# Side-chain edits in a nanobody modelled against a mycobacterial monooxygenase

The target is an antibiotic biosynthesis monooxygenase from Mycobacteriaceae.

Target sequence: MAHIVVISRIQVKHGQREAALEALREEIEASHHEDGVVKFALHEDPEDALKLLMVEVYRAEEDIDSHYKQPYFLELVNRMGELFDGLPTADRFVGLPFGDPAKGQLA

Starting nanobody, numbered sequentially along the chain: EVKLVESGGGLVQPGGSLRLSCAASGSISNFAIMGWYRQTPGKQRDLVADIFSDGDTNYGDSVKGRFTISRDNTKNTVYLQMNSLKPEDTAVYYCYGLERYRGGYWGQGTQVTVSS

Predicted structure:
């Protein structure tokens, strides 16, 4: 069964970078304990440190729903208006089975 | 793009009731979670209640037993029934939703004031 890849785009408010990174660090560390979260990796735009990208890989669709029910995720939702400029966006994808799995699949 | 519009706020005496509505401009069938947060001046938004697509609900500790969240997918609307209101419930109430493919949406907020 193919894993689900989610690309989440986050724009941090000016002046809120340290607070946003701390909140995201807490979410990331907690998310790494979820069996259904295969990858959860934060990146920044090298040209704009307020523009962030989360690359997420889930075992199945229900693991995304389970992630949305976690208290640390809901705490981040509670702070989105304080920390982020606009709401994060997300798009879902499934891996195609091309090439060497070690290089062609994110997990 | 979906817009969320809150209504039903107002002034009410302690012990009274209000029903908030959050109407979406499109189908809410793709929303994994919808709910309500509230904010008092100078504070962060606090969870009031959420409802998940499978019908599961989640409530903030201070509102358990007094507030009830529900959703009506045919009307694309989420409701918050607020009973036994207290002055501490005074806040701006924001509807929110998390759409599976598009991320999150906040409404503009509706004021609830509980005062004698």

All structures and effects here are computed by comparing predicted interfaces, and none is measured.

## CDR2 and the base of CDR3

The first design, F52M/G104A, is a poorer predicted binder than the starting nanobody, which stays the reference, meaning the best design so far. It replaces a CDR2 aromatic with a flexible chain and adds a methyl group in CDR3. Neither molecule docks reliably, so contacts cannot explain the difference.

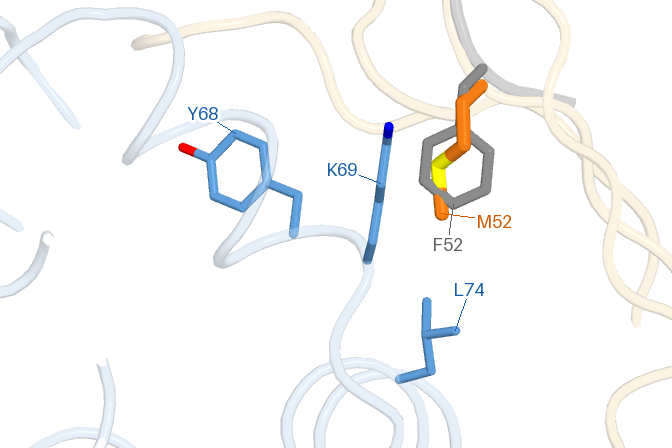
F52M near target Y68, K69 and L74, with the old side chain gray, the new one orange and the target's residues blue. These views use one predicted model apiece and draw its polar contacts as dashes; the text counts only contacts that most of the models share.

F52L/R100Y is also predicted to weaken binding. The binder gives up a ring in CDR2 and a positive charge in CDR3, but its placement remains uncertain and the effects cannot be separated.

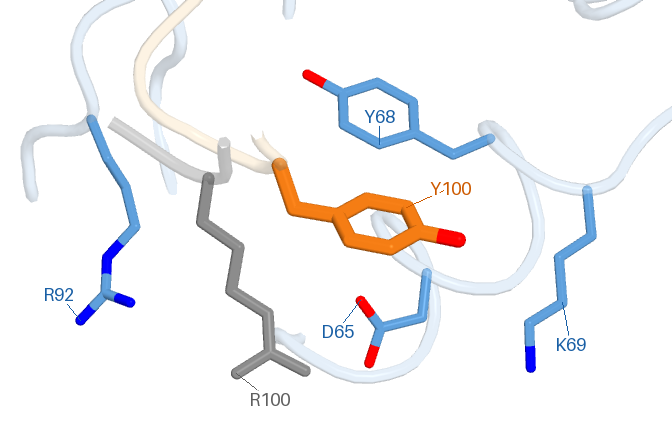
R100Y with target D65, Y68, K69 and R92.

With F52P alone, computed binding goes down. Proline removes the ring and constrains the backbone, either of which might matter, though again there is no settled pose to inspect.

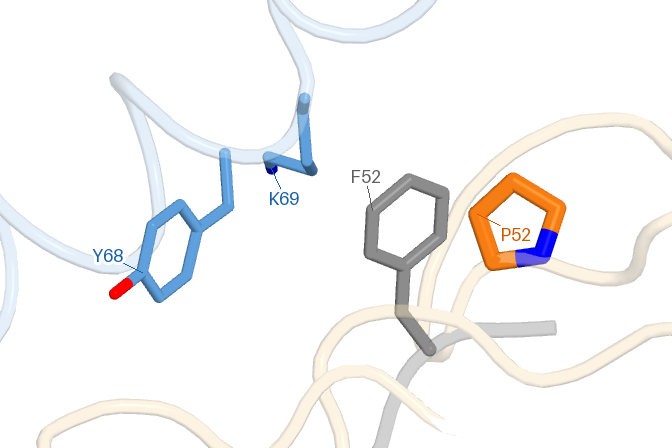
F52P beside target Y68 and K69.

A32V/L98R/R102K is expected to be a weaker binder. It enlarges a CDR1 side chain, charges a hydrophobic CDR3 position and swaps one basic residue for another, without producing an interpretable interface.

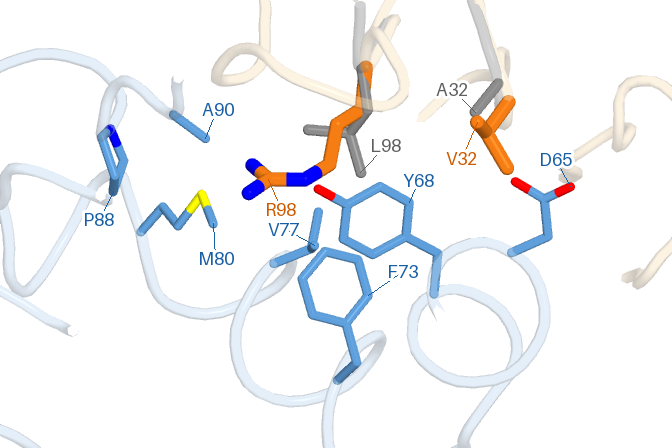
L98R and A32V with target residues including D65, Y68, F73 and V77.

Y96L, at the base of CDR3, is predicted to improve binding and becomes the reference. The nanobody now takes a defined position, with L96 lightly touching target V77 and L87. Since the leucine makes so little contact, its contribution may be to leave room that tyrosine did not.

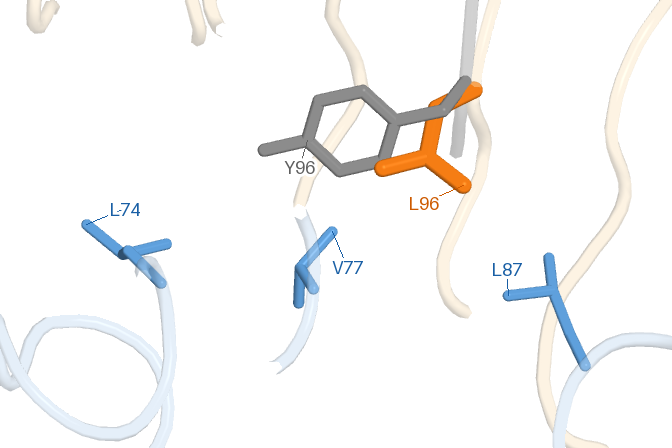
Y96L near target L74, V77 and L87.

## CDR3 between helix and strand

E99T/Y101F is predicted to impair binding and is discarded. In the reference, binder E99 makes a backbone hydrogen bond to target Y68, while binder Y101 rests on target R92 and pairs backbone to backbone with D91. Removing the carboxylate and hydroxyl together leaves no reliable pose, and neither edit can be singled out.

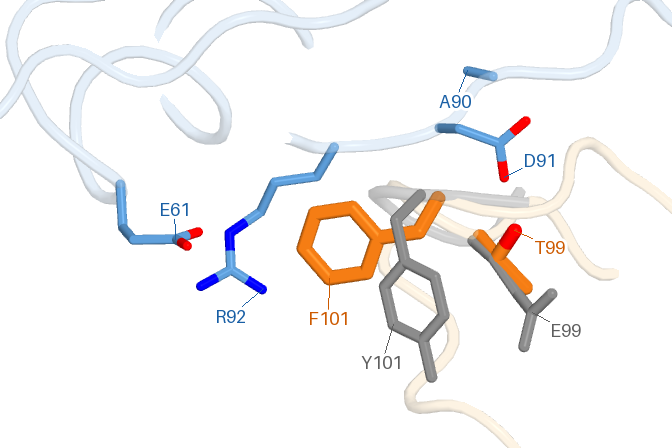
Y101F and E99T with target E61, A90, D91 and R92.

Computed binding goes up with D50N/L98F/Y101S, and all three edits are carried forward. Binder F98 keeps the leucine's contacts with target Y68, F73 and V77 and reaches M80 as well, plausibly because a ring fills this hydrophobic patch better. Binder N50, like the aspartate, only grazes target L74, and S101 gives up the tyrosine's packing and backbone bond. Elsewhere, binder S53 and R100 gain contacts with target D65, although binder Y37 and E99 lose theirs with N78 and Y68, respectively.

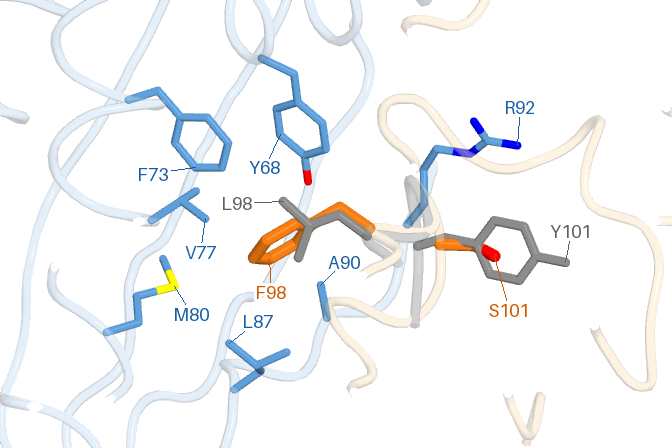
L98F and Y101S with target residues including Y68, F73, V77, M80 and R92.

R100I is a much poorer predicted binder. The arginine lies against target I64 and D65 and forms a salt bridge with the latter, whereas isoleucine offers only nonpolar contact with I64 and Y68. Binder S53 also loses its bond to D65, and F98 leaves V77 and M80. New contacts from binder Y37 and R45 to target N78 do not compensate, suggesting that the charge helps to seat the loop.

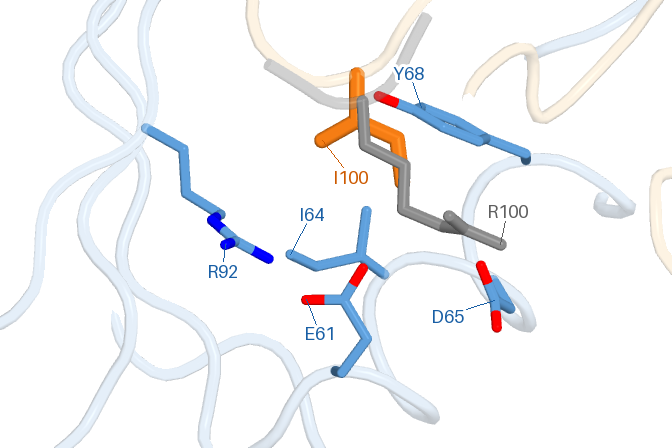
R100I among target E61, I64, D65, Y68 and R92.

S53Y/D54Y/R102F is predicted to weaken binding greatly. In the reference, binder S53 hydrogen-bonds to target D65, D54 forms a salt bridge with K69, and the R102 backbone pairs with A90. With aromatics at all three positions the model cannot place the nanobody reliably, perhaps because bulk has replaced complementary polar groups.

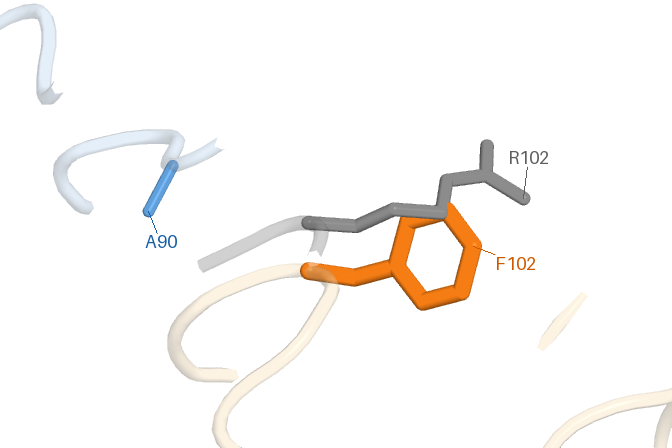
R102F beside target A90.

Computed binding falls with A32I/S101Y/G103F, although each new side chain adds contact. Binder I32 extends from target Y68 to D65, and F103 presses on T89, which glycine merely brushed. The restored Y101 hydrogen-bonds to target E61, packs against I64 and R92, and regains the D91 backbone bond. However, binder S53 loses D65 and F98 loses V77 and M80, so the added bulk may displace more useful interactions.

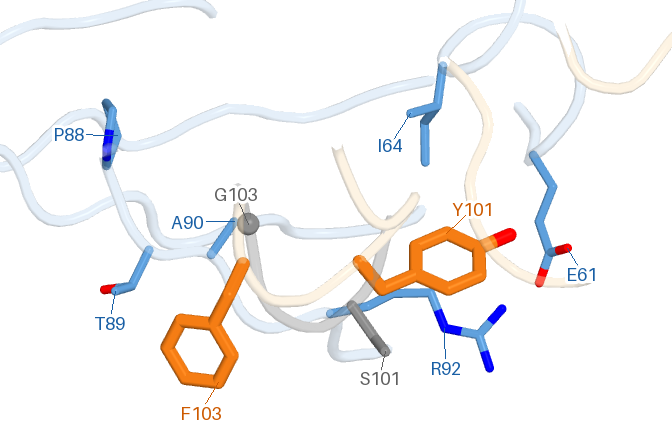
S101Y and G103F with target residues including E61, I64, T89 and R92.

## The strand edge and its neighbours

R102Q/Y105M is predicted to strengthen binding substantially and becomes the reference. The edited CDR3 positions look much as before: Q102 keeps the backbone bond with target A90, and M105 is as loosely associated with L87 as the tyrosine was. The visible gains lie elsewhere, as binder Y37 hydrogen-bonds to target N78 and S101 to R92, while R100 shifts its packing from D65 to R92. The pair may let the loop settle better along the strand.

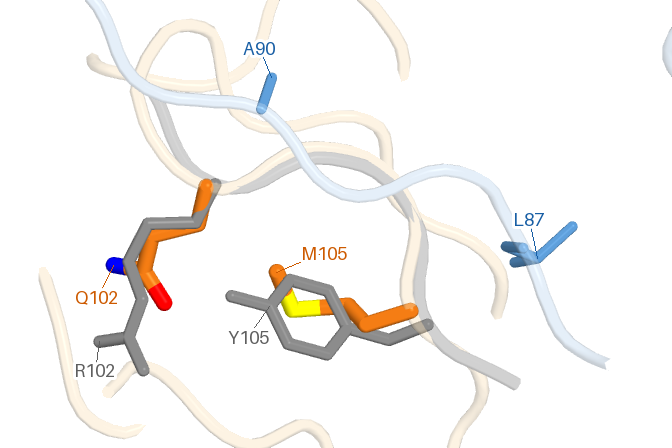
R102Q and Y105M near target L87 and A90.

L96I is expected to be a far weaker binder. Isoleucine packs more closely on target L87 than leucine does, and framework residues Y37 and Q44 gain target contacts. Yet binder R100 loses its salt bridge to target E61 and its packing on I64. Branching nearer the backbone may shift the interface, which would make shape at position 96 more important than close contact.

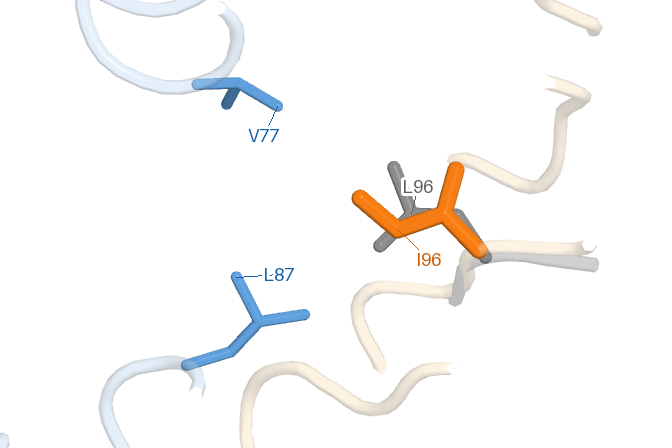
L96I beside target V77 and L87.

A32I/Q102R sharply lowers computed binding. Binder I32 meets the same target residues as alanine, D65 and Y68, and R102 retains the A90 backbone bond while adding a salt bridge to D91. Meanwhile, binder S53 loses its bond to D65 and R100 its packing on R92. That S53 bond also disappeared in the earlier design containing A32I, which hints at crowding, although the edit is never tested alone.

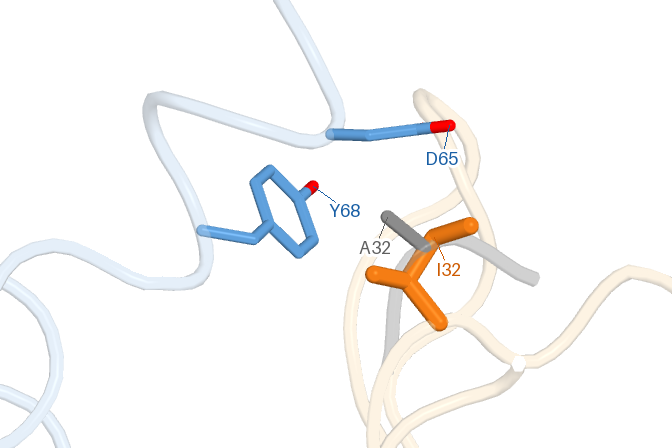
A32I against target D65 and Y68.

Q102I/G104M is predicted to impair binding severely. In the reference, binder Q102 and G104 pair through their backbones with target A90 and P88, respectively, and both bonds now disappear. Binder M104 packs on target M80 and L87, but F98 loses M80, Y37 its bond to N78, and R100 its contact with I64. The new side chains probably disturb the loop's fit along the strand edge.

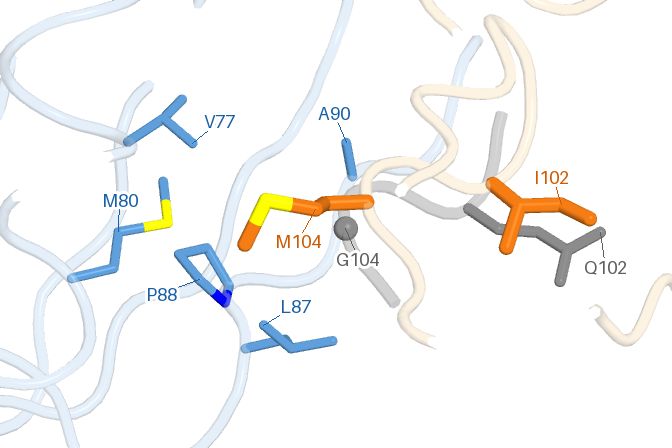
G104M and Q102I with target V77, M80, L87, P88 and A90.

## The charged surface around target D65 and R92

I33L/S53R is a better predicted binder and is adopted as the reference. In CDR2, the serine's hydrogen bond to target D65 gives way to an arginine that both packs against that residue and forms a salt bridge with it. In CDR1, L33 trades firm contact with target Y68 for light contact with Y68, F73 and L74, while binder R100 slips off I64. Charge pairing is a plausible source of the gain, though the edits are not separated.

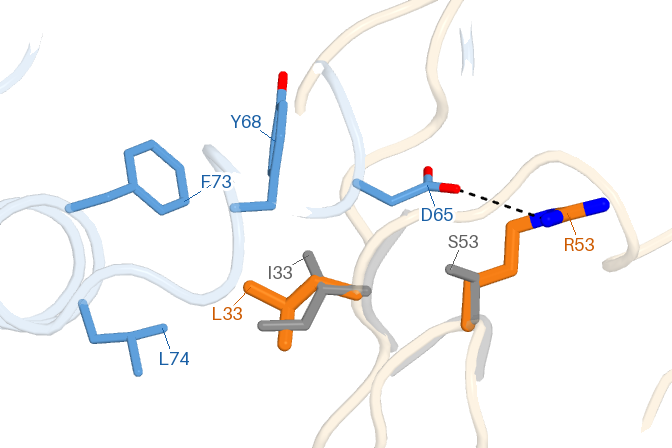
I33L and S53R with target D65, Y68, F73 and L74.

With F52Y/S101F, computed binding drops steeply. Binder F52 spans target K69 and L74, but tyrosine keeps only K69, perhaps because its hydroxyl suits the leucine poorly. Binder F101 packs on target E61 and R92 but cannot make the serine's hydrogen bond. Binder Y37 also loses its bond to N78, and R53 its packing on D65. Relief of the close approach between the like charges of binder R100 and target R92 does not offset these losses.

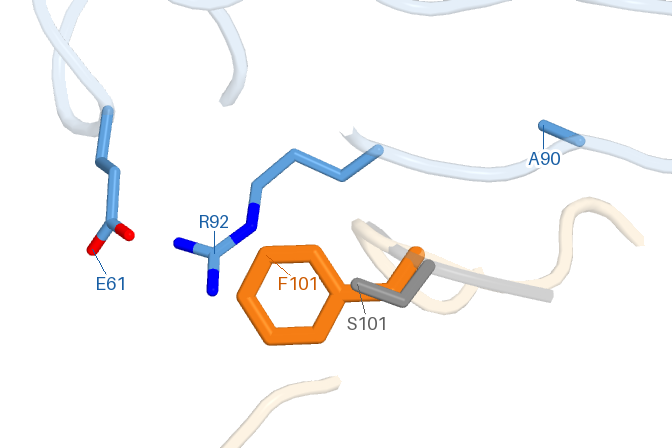
S101F near target E61, A90 and R92.

S101P/G103D is expected to bind much more weakly. Proline forfeits the hydrogen bond to target R92, while binder D103 gains packing on T89 and a bond to the A90 backbone. Binder L96 closes on target L87, but Y37 loses its N78 bond and R53 and R100 lose packing on D65 and R92, respectively. Both edits restrict backbone freedom, which the loop may need.

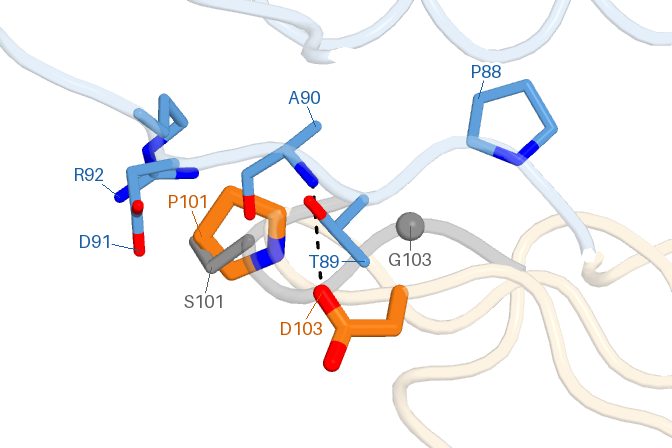
G103D and S101P along target P88 to R92.

F52L/R100G is predicted to weaken binding markedly, and the model no longer finds a dependable pose. The design removes the binder ring lying on target K69 and L74, together with the arginine that forms salt bridges to E61 and D65. The result agrees with the isolated edits at both positions.

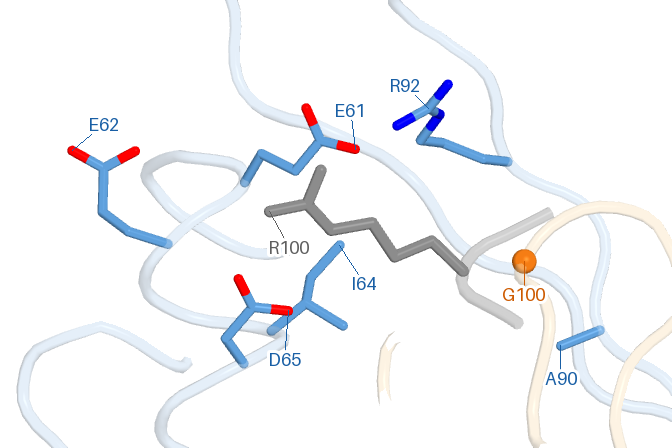
R100G with target residues including E61, D65 and R92.

N58F/S101E is a poorer predicted binder, so the reference stands. In CDR2, the asparagine's slight contact with target L74 gives way to a ring with no stable partner. Binder E101 replaces the hydrogen bond to target R92 with packing and a salt bridge, but R100 stops packing there and Y37 loses its bond to N78. Here an attractive local charge pair seems to come at the expense of the surrounding fit.

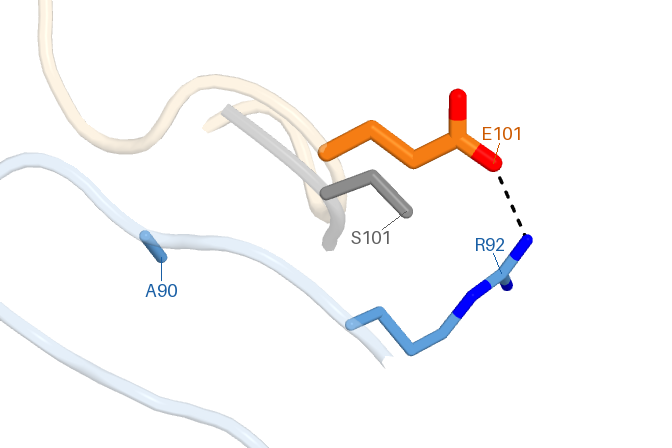
S101E beside target A90 and R92.

## The assembled interface

The best design overall carries I33L/D50N/S53R/Y96L/L98F/Y101S/R102Q/Y105M. It has a confidently modelled interface and is predicted to bind far better than the starting nanobody.

Final sequence: EVKLVESGGGLVQPGGSLRLSCAASGSISNFALMGWYRQTPGKQRDLVANIFRDGDTNYGDSVKGRFTISRDNTKNTVYLQMNSLKPEDTAVYYCLGFERSQGGMWGQGTQVTVSS

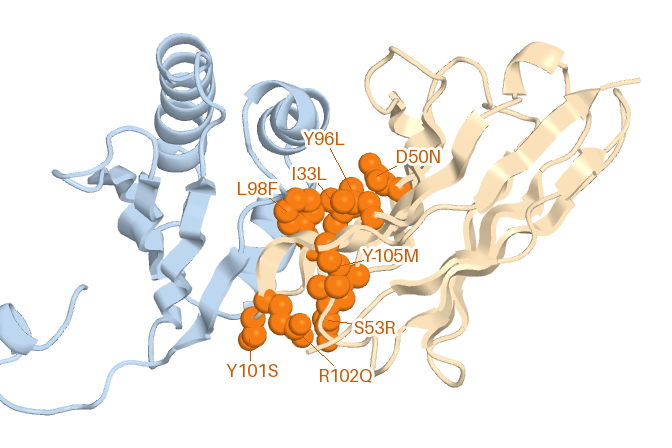
The final complex, with the target pale blue, the binder pale orange and side chains that differ from the start as orange spheres.

On the target's helices, the predictions favor complementary charges around a hydrophobic centre. Binder R100 pairs with target E61 and D65, R53 with D65, and D54 and D56 with K69. Binder F98 covers target Y68, F73, V77 and M80, F52 lies across K69 and L74, and the small A32 fits against D65 and Y68. From the framework, Y37 packs on target V77 and hydrogen-bonds to N78, while W106 rests on L87.

Along the strand edge, they favor backbone pairing, from binder Q102 to target A90 and from G104 to P88, with a small polar S101 bonding to R92 and glycine retained at 103. Support for these choices comes from combined edits, whereas single edits directly favor F52, L96 and R100.

The predictions argue against tyrosine or isoleucine at binder position 96, removal of the charge at 100, and added bulk at 32, 103 or 104. They also discourage any new contact that comes at the cost of the helix salt bridges, the packing of F98 or the backbone bonds along the strand edge.